Biochemist: Which surface does this minibinder cover on its target, an exonuclease domain-containing protein from Alternaria?

The target: MREYRPGELDRLHQIHETPRSHPDRATSVKFAVAIDCEMGTARNGDSELIRLSAIDYLTGEVLINNLVKPDQPMLHLNTKWSGVTWDQMNEAVRKKTTLKGKSGARRLLWKFVGPDTVLVGHSVHNDLKALKLIHPRVVDSYVVEHKIIEEKKAIEAREKKASEAAARRIEEFLPEIAGLADGHESSLTTNSQMVGNSTTATDGVPKKKKAKGTGDLALKTLLKKYLATDIQTKGNKGHDSLEDATAARDLVHWMVSNVPLRTVCKTNPDFQLSYLGYAHTTGEGR

The starting binder: MRRFRRRWDEFWRLFRRLRREARERGEPDFNSDDAFELALDELGFSIPDYLYFFRELVRDYLRRR

Predicted structure:
Amino acid sequence: MREYRPGELDRLHQIHETPRSHPDRATSVKFAVAIDCEMGTARNGDSELIRLSAIDYLTGEVLINNLVKPDQPMLHLNTKWSGVTWDQMNEAVRKKTTLKGKSGARRLLWKFVGPDTVLVGHSVHNDLKALKLIHPRVVDSYVVEHKIIEEKKAIEAREKKASEAAARRIEEFLPEIAGLADGHESSLTTNSQMVGNSTTATDGVPKKKKAKGTGDLALKTLLKKYLATDIQTKGNKGHDSLEDATAARDLVHWMVSNVPLRTVCKTNPDFQLSYLGYAHTTGEGR
Amino acid sequence: MRRFRRRWDEFWRLFRRLRREARERGEPDFNSDDAFELALDELGFSIPDYLYFFRELVRDYLRRR
């Protein structure tokens, strides 16, 4: 294993907050920037930044689209997903078009991103982790969709409980009817009970450990669902961080334009997602 | 505008604090999505509230240019 110099590993793991913008950069700092990163695996197991793309959210201008020379010895570049080969990395180094490690990537990003800039992306926490960056303002399409799905599930569960309670009351008042209806309900009530046993000791296994960017919340899935657009069509040649940054920007723009905003006031309980927001309110205001 | 801006800034301060605390606990995932969801819940923001505030910030920015 490659030896690190004294303090090198601690420095590589240090987290950086977005600094106040230097006055010389006042005209280059953007209102919002969409980002996407690609990562490989370092020999020590770190997720190591190897590509950064950034675009101006409002104009679509490409601000950054560079490979990042890794700070550490690499186990692999994860080319099937990252789209980055060593041939590409080595060529970029020869042409001096790489960013120099995570610090070089942050330095260039900070040219366009100040503490009031909104970062836009999809599952952006992985990108921030790879950048070793804390940023105060993020709009993340993965989180938006996840909360919408969770609210929908909660509504459906509440409706199912109410329907079952109503059916049980009917059976209590009319036992002979309940008995007759039980005889030949082919597939109507099958399986309603068989999935309830998923609460075994395996609840401690995090679902998200293996599935970044896959399933119902994947960027590809949401682009197709909401924008009828297909991305990441190169199969084993991997993803393109510029394509993905653009897609995340377009998805957030769609979400902002199409989410019903008539209900943004917290006085509408149908759209409160806070567990505290459902405390009984007597409606004393008129 | 001033009330929603204050709530928006309050959200981001909480979000940044939650992420910093997770890092200090040595959490291997450093999961910003969890911190984002917790910040929404803690402050009582719905997703429509959140998207509305971003849309209005964009509109205000464009209007001033």
């Amino acid at each position: 294993m490659r030896e690190y110099r004294p303090g090198e590993l601690d420095r590589l793991h240090q987290i950086h907050e977005t600094p106040r913008s230097h006055p010389d950069r006042a005209t280059s700092v953007k209102f919002a920037v969409a980002i996407d990163c690609e990562m490989g695996t370092a020999r020590n197991g770190d997720s190591e930044l190897i590509r950064l793309s950034a675009i101006d959210y409002l104009t679509g201008e490409v601000l950054i689209n560079n490979l990042v020379k890794p700070d550490q010895p690499m186990l692999h570049l994860n080319t099937k997903w990252s789209g980055v080969t060593w041939d590409q990395m080595n060529e970029a180094v020869r042409k001096k078009t790489t960013l120099k490690g995570k610090s070089g990537a942050r330095r260039l990003l900070w040219k366009f991103v100040g503490p009031d800039t909104v970062l836009v992306g999809h599952s952006v926490h992985n990108d921030l982790k790879a950048l070793k960056l804390i940023h105060p303002r993020v709009v993340d399409s993965y989180v938006v969709e996840h909360k919408i799905i969770e609210e929908k599930k909660a509504i459906e569960a509440r409706e199912k409980k109410a329907s079952e309670a109503a059916a049980r009351r009917i059976e209590e008042f009319l036992p002979e009817i309940a008995g007759l209806a039980d005889g030949h309900e082919s597939s109507l009530t099958t399986n309603s009970q068989m999935v309830g046993n998923s609460t075994t000791a395996t609840d401690g296994v995090p679902k998200k450990k293996k599935a970044k960017g896959t399933g119902d919340l994947a960027l590809k899935t949401l682009l197709k669902k909401y924008l009828a657009t297909d991305i990441q069509t190169k199969g084993n040649k991997g993803h393109d961080s510029l394509e993905d940054a653009t897609a995340a920007r377009d998805l957030v723009h769609w979400m902002v334009s199409n989410v019903p905003l008539r209900t943004v006031c917290k006085t509408n309980p149908d759209f409160q997602l806070s567990y505290l927001g459902y405390a009984h309110t007597t409606g004393e205001g008129r | 505008m001033r009330r929603f801006r204050r709530r928006w800034d309050e959200f981001w301060r909480l979000f940044r604090r939650l992420r910093r605390e997770a890092r200090e606990r040595g959490e291997p995932d450093f999961n910003s999505d969890d911190a984002f969801e917790l910040a929404l819940d803690e402050l009582g923001f719905s997703i429509p509230d959140y998207l509305y505030f971003f849309r209005e910030l964009v509109r205000d920015y464009l209007r001033r240019r």

Structural biologist: It covers a largely hydrophobic patch of strands, helices and loops, with some charged residues among them, using its own three helices and a loop. The structures are computed, and each outcome reflects a prediction about the interface rather than a measured affinity.

Biochemist: The first round is D49I, in the binder's third helix. What does the aspartate touch, and does replacing it matter?

Structural biologist: It only grazes target T263 and V264. Predicted affinity is about the same, so the starting design remains the running best. The binder shifts, and isoleucine lies against target N268 and F271, apparently with no net benefit.

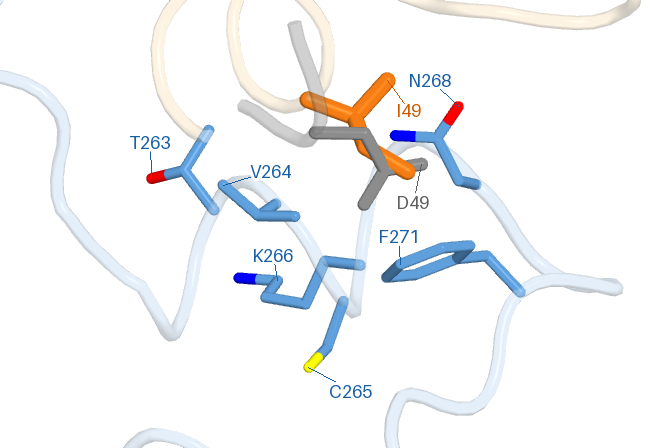
D49I near target T263, V264, N268 and F271, with the old side chain gray, the new one orange and target residues blue. The close-ups each come from a single predicted structure, whose polar contacts are dashed; a bond that most other predictions lack is treated as absent in the text.

Biochemist: What about Y61L, near the end of that helix?

Structural biologist: The tyrosine rests against target F31 and L58. Leucine is predicted to impair binding and is dropped. The variant cannot be placed reliably, but a smaller side chain may cover this patch less well than an aromatic ring.

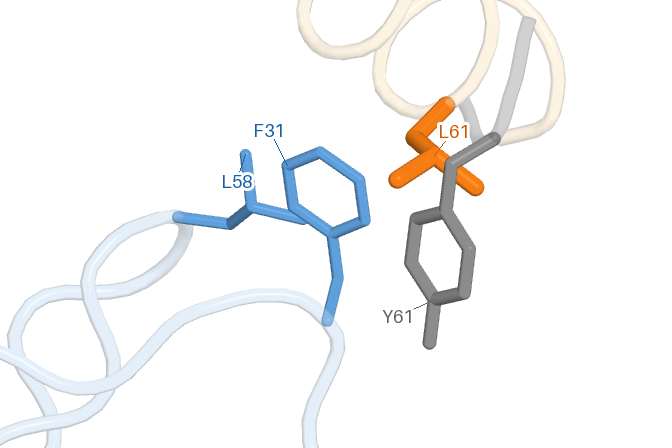
The site of Y61L, with target F31 and L58.

Biochemist: And R19L, in the first helix?

Structural biologist: The arginine brushes target L128, L133, I134 and H135. Predicted affinity rises, making this the running best. Leucine itself only skims target I134, but binder F15 gains contact with target P136, and binder R16 forms a salt bridge with target E17. Removing a charge beside mostly nonpolar residues may help the helix settle.

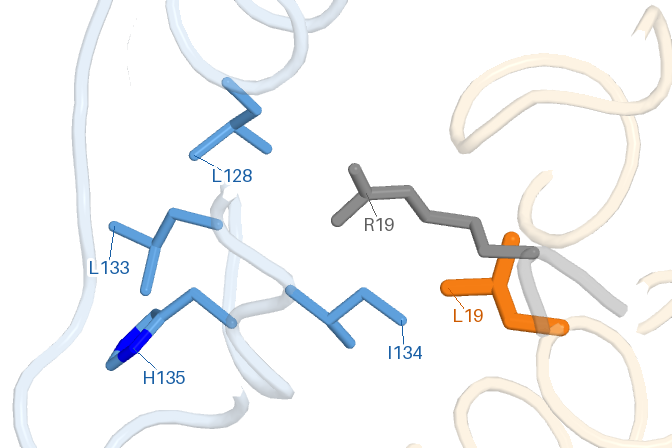
R19L beside target L128, L133, I134 and H135.

Biochemist: With L19 carried forward, how does L51Y fare?

Structural biologist: This third-helix leucine sits among target V144, M255 and V259. The variant is expected to be a far weaker binder, so leucine stays. No dependable arrangement emerges; I infer that this hydrophobic hollow cannot accommodate a larger ring with a polar hydroxyl.

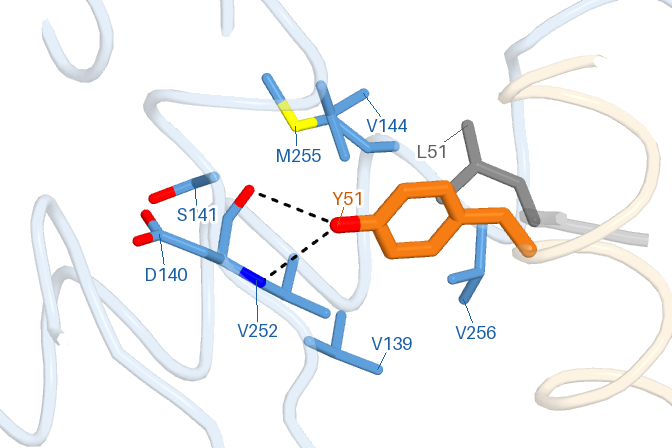
The site of L51Y, with target V144, V252, M255 and V256.

Biochemist: Next door is Y50R. What happens there?

Structural biologist: The tyrosine lies on target V139 and hydrogen-bonds to the backbone of target V138. Predicted affinity falls sharply, and the substitution is discarded. Arginine's placement is uncertain, but it probably brings a charge onto a nonpolar surface better suited to the ring.

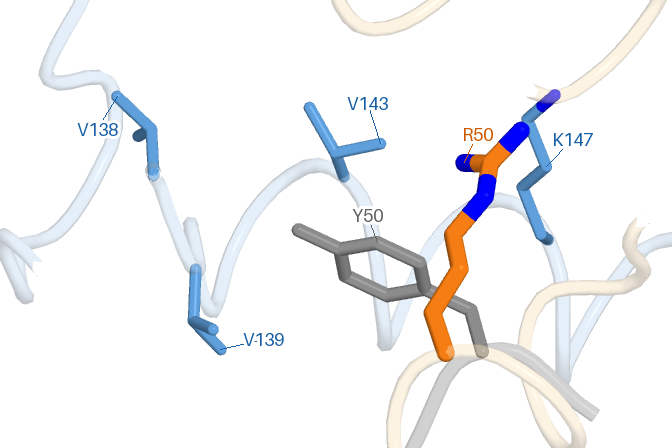
The site of Y50R, with target V138, V139, V143 and K147.

Biochemist: Does N31L, in the binder's loop, change anything?

Structural biologist: The asparagine contacts target H125. Predicted binding is essentially unchanged, and N31 stays. Leucine meets target K129 instead, while binder F30 picks up target I15 and I134, so contacts rearrange without an evident advantage.

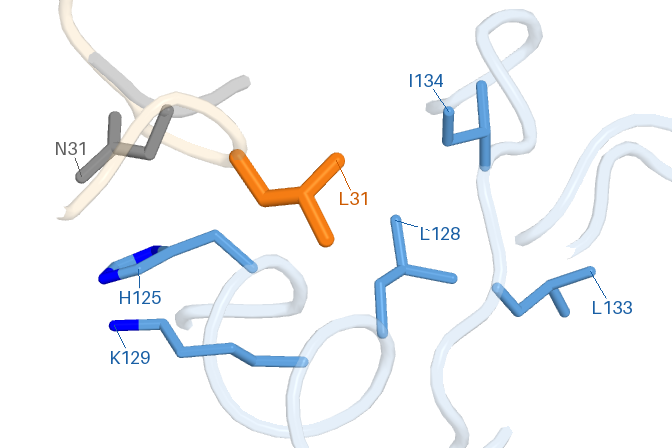
N31L near target H125, K129 and I134.

Biochemist: What about F4L, early in the first helix?

Structural biologist: The phenylalanine leans on target F271. Predicted affinity holds level, leaving the running best in place. Leucine has no persistent target contact, and binder Y52 loses target V264, suggesting that these contacts contribute little.

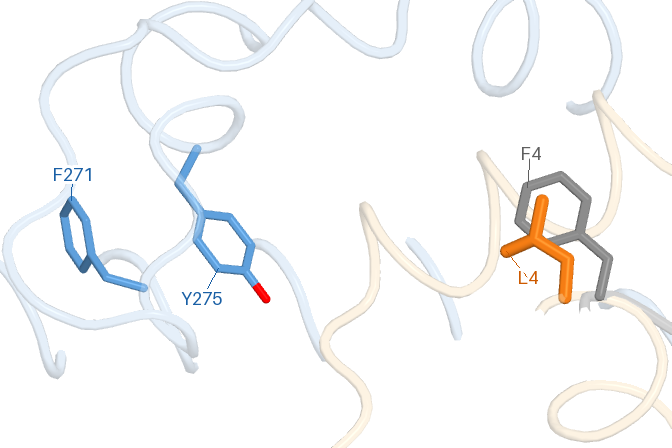
F4L with target F271 and Y275.

Biochemist: F36Y adds a hydroxyl in the second helix. What follows?

Structural biologist: The original ring sits against target V143. The substitution is predicted to impair binding and is set aside. Tyrosine touches the same valine, so the contacts do not explain the result. Its hydroxyl might lose water without finding a hydrogen-bond partner.

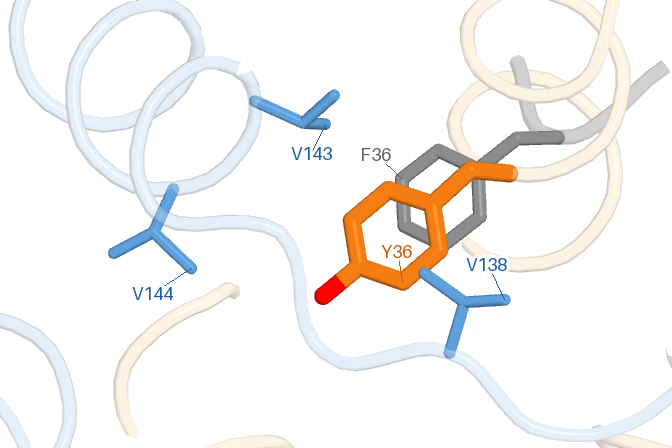
F36Y beside target V138, V143 and V144.

Biochemist: Back at binder position 19, how does L19M compare?

Structural biologist: The leucine just reaches target I134. Methionine is expected to bind about equally well, so L19 is retained. It makes fuller contact with that isoleucine, but either uncharged, hydrophobic side chain seems to serve.

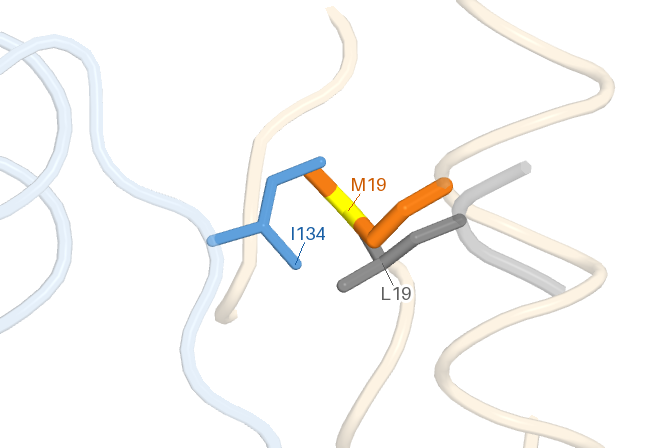
L19M next to target I134.

Biochemist: And F53M, in the third helix?

Structural biologist: This phenylalanine also contacts target F271. There is no appreciable change in predicted affinity, and F53 stays. Methionine makes no lasting contact, another hint that touching this target ring is optional.

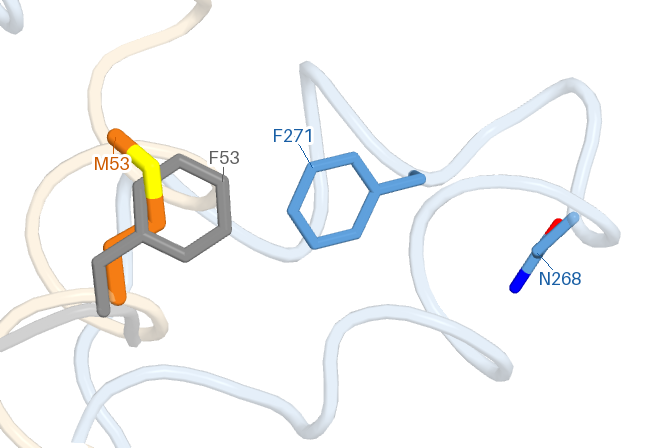
F53M with target N268 and F271.

Biochemist: What does F4Y do to the first helix's contact with target F271?

Structural biologist: Predicted binding is much the same, so the substitution is not kept. Tyrosine only grazes target Y275. Since phenylalanine, leucine and tyrosine rank alike, binder position 4 looks peripheral.

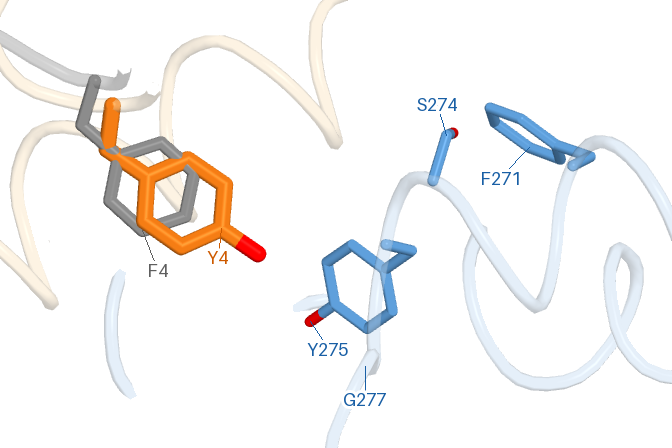
F4Y near target F271, S274 and Y275.

Biochemist: The next round is L57M, in the third helix. How does it turn out?

Structural biologist: The leucine rests on target F31. Predicted affinity rises markedly, and this becomes the running best. Methionine touches that ring only lightly here, so its own contact does not explain the gain. Elsewhere, binder W8, W12 and R23 gain contacts with target V118, V139 and E17, respectively, while binder R16 loses its salt bridge and binder Y50 its hydrogen bond. The flexible, unbranched methionine may let the whole binder seat better.

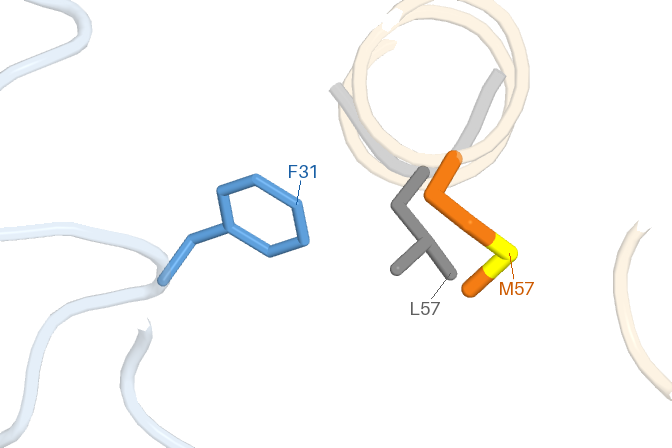
L57M beside target F31.

Biochemist: With L19 and M57 in place, what does F15L do?

Structural biologist: This first-helix phenylalanine covers target P136 and V138. The variant is expected to be a weaker binder and is dropped. Leucine keeps only the proline contact, and the binder shifts. Although binder Y50 regains its hydrogen bond, binder D9 loses its salt bridge to target R137, which now has the like charge of binder R16 nearby. Binder W8 and W12 also lose contacts. The larger ring probably helps position this helix.

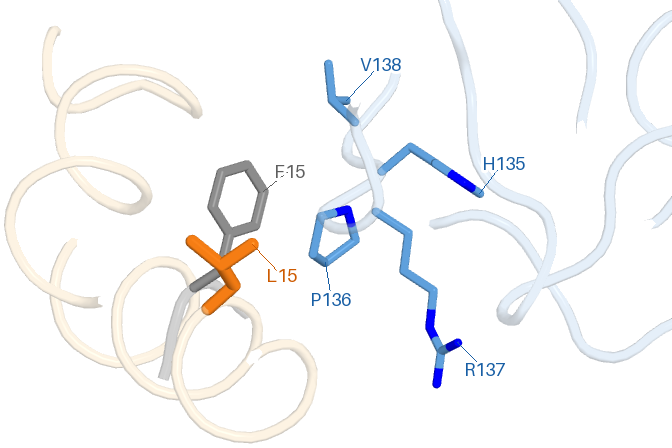
F15L with target P136, R137 and V138.

Biochemist: How about D33A, in the second helix?

Structural biologist: The aspartate hydrogen-bonds to target H125 and touches target V143, but lies near the target's negatively charged D140. Predicted affinity hardly moves, and D33 stays. Alanine merely brushes the valine. Losing the hydrogen bond and relieving the repulsion may cancel out.

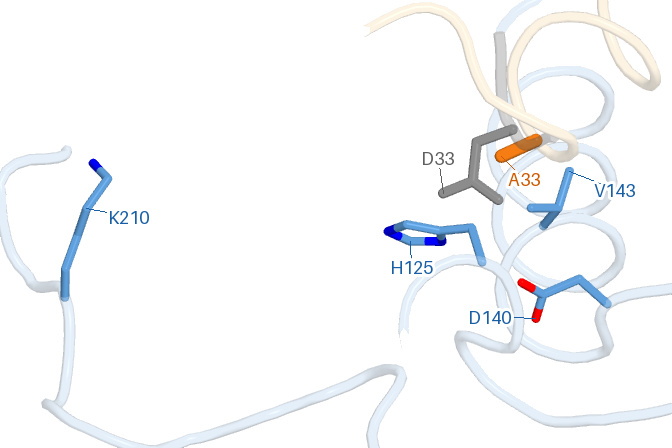
D33A near target H125, D140 and V143.

Biochemist: And R55W, in the third helix?

Structural biologist: The arginine lies against target V256. Tryptophan is predicted to impair binding severely and is rejected. It still contacts the valine, but the binder shifts, separating binder R23 from target E17 and binder V58 from target L58. The rigid, bulky ring may fit only at the expense of contacts elsewhere.

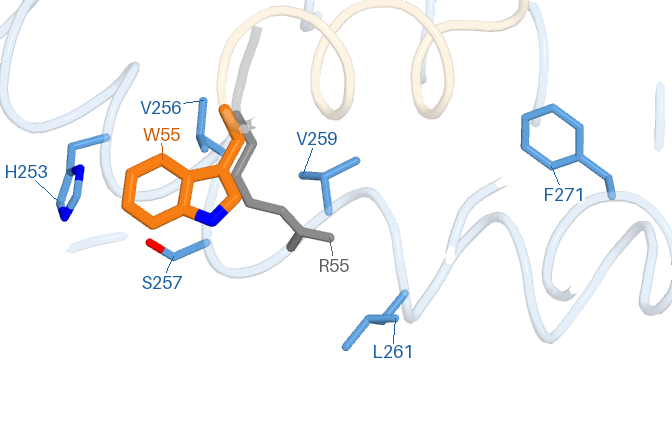
R55W among target V256, S257, V259 and L261.

Biochemist: What happens with I47V, at the start of that helix?

Structural biologist: The isoleucine contacts target K147, I148 and E151, and its backbone hydrogen-bonds to that glutamate. Expected binding is comparable, so I47 remains. Valine preserves all these interactions, which probably explains why the smaller branched side chain is tolerated.

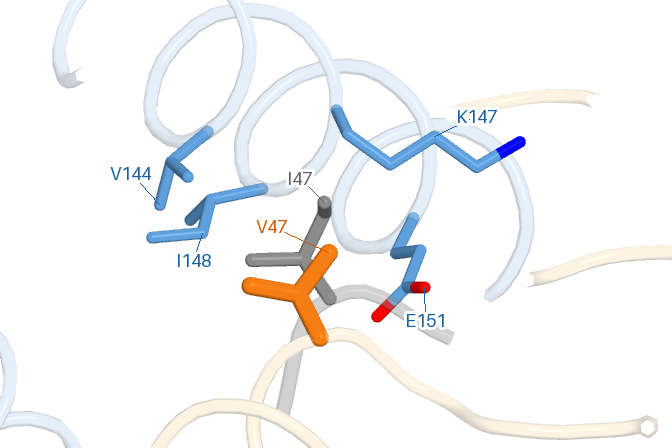
I47V beside target K147, I148 and E151.

Biochemist: What about Y50F, in the same helix?

Structural biologist: In the running best, the tyrosine still lies on target V139 but lacks its earlier hydrogen bond. The substitution is predicted to improve binding and is kept. Phenylalanine holds the same contact, and binder I47 gains target V144. Removing an unpaired hydroxyl may make the ring easier to bury, consistent with arginine's poor showing here.

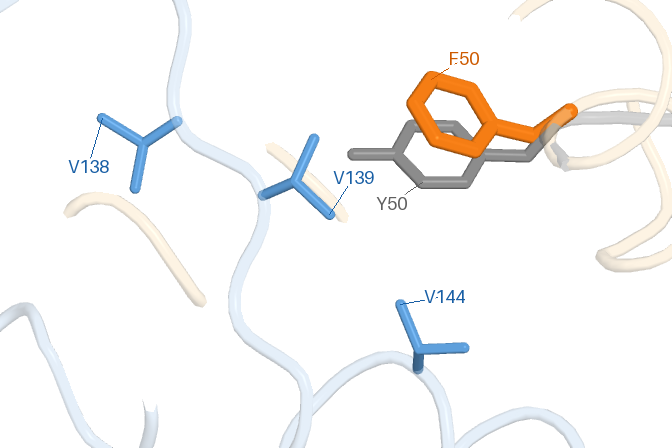
Y50F with target V138, V139 and V144.

Biochemist: Which design ranks highest overall?

Structural biologist: The one combining R19L, L57M and Y50F. It is expected to be a far stronger binder than the start, and its interface is predicted with confidence.

Its sequence: MRRFRRRWDEFWRLFRRLLREARERGEPDFNSDDAFELALDELGFSIPDFLYFFREMVRDYLRRR

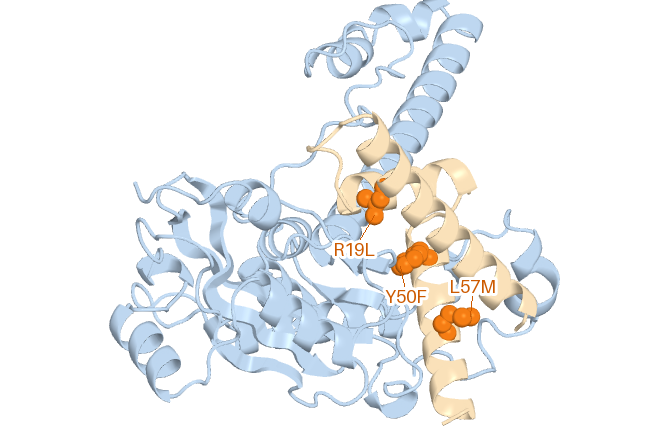
The whole final complex, with the target pale blue, the binder pale orange and the side chains from R19L, L57M and Y50F as orange spheres.

Biochemist: So what does this target want from a binder?

Structural biologist: The predictions favor a closely fitted hydrophobic center. That means phenylalanine at binder positions 36 and 50, against target V143 and V139, and leucine at 51, among target V144, M255 and V259. Binder W12 and F54 also cover the central strand, and binder D9 and D41 pair with target R137 and K147, though none of those binder residues is varied here.

Around that center, the predictions favor aromatic rings at binder positions 15 and 61, over target P136 and F31, along with methionine at 57 and leucine or methionine at 19. Binder positions 4, 31, 33, 47, 49 and 53 tolerate the substitutions tried. The changes to avoid are shrinking the rings at 15 and 61 to leucine, putting a hydroxyl at 36 or a hydroxyl or positive charge at 50, and introducing bulky rings at 51 or 55.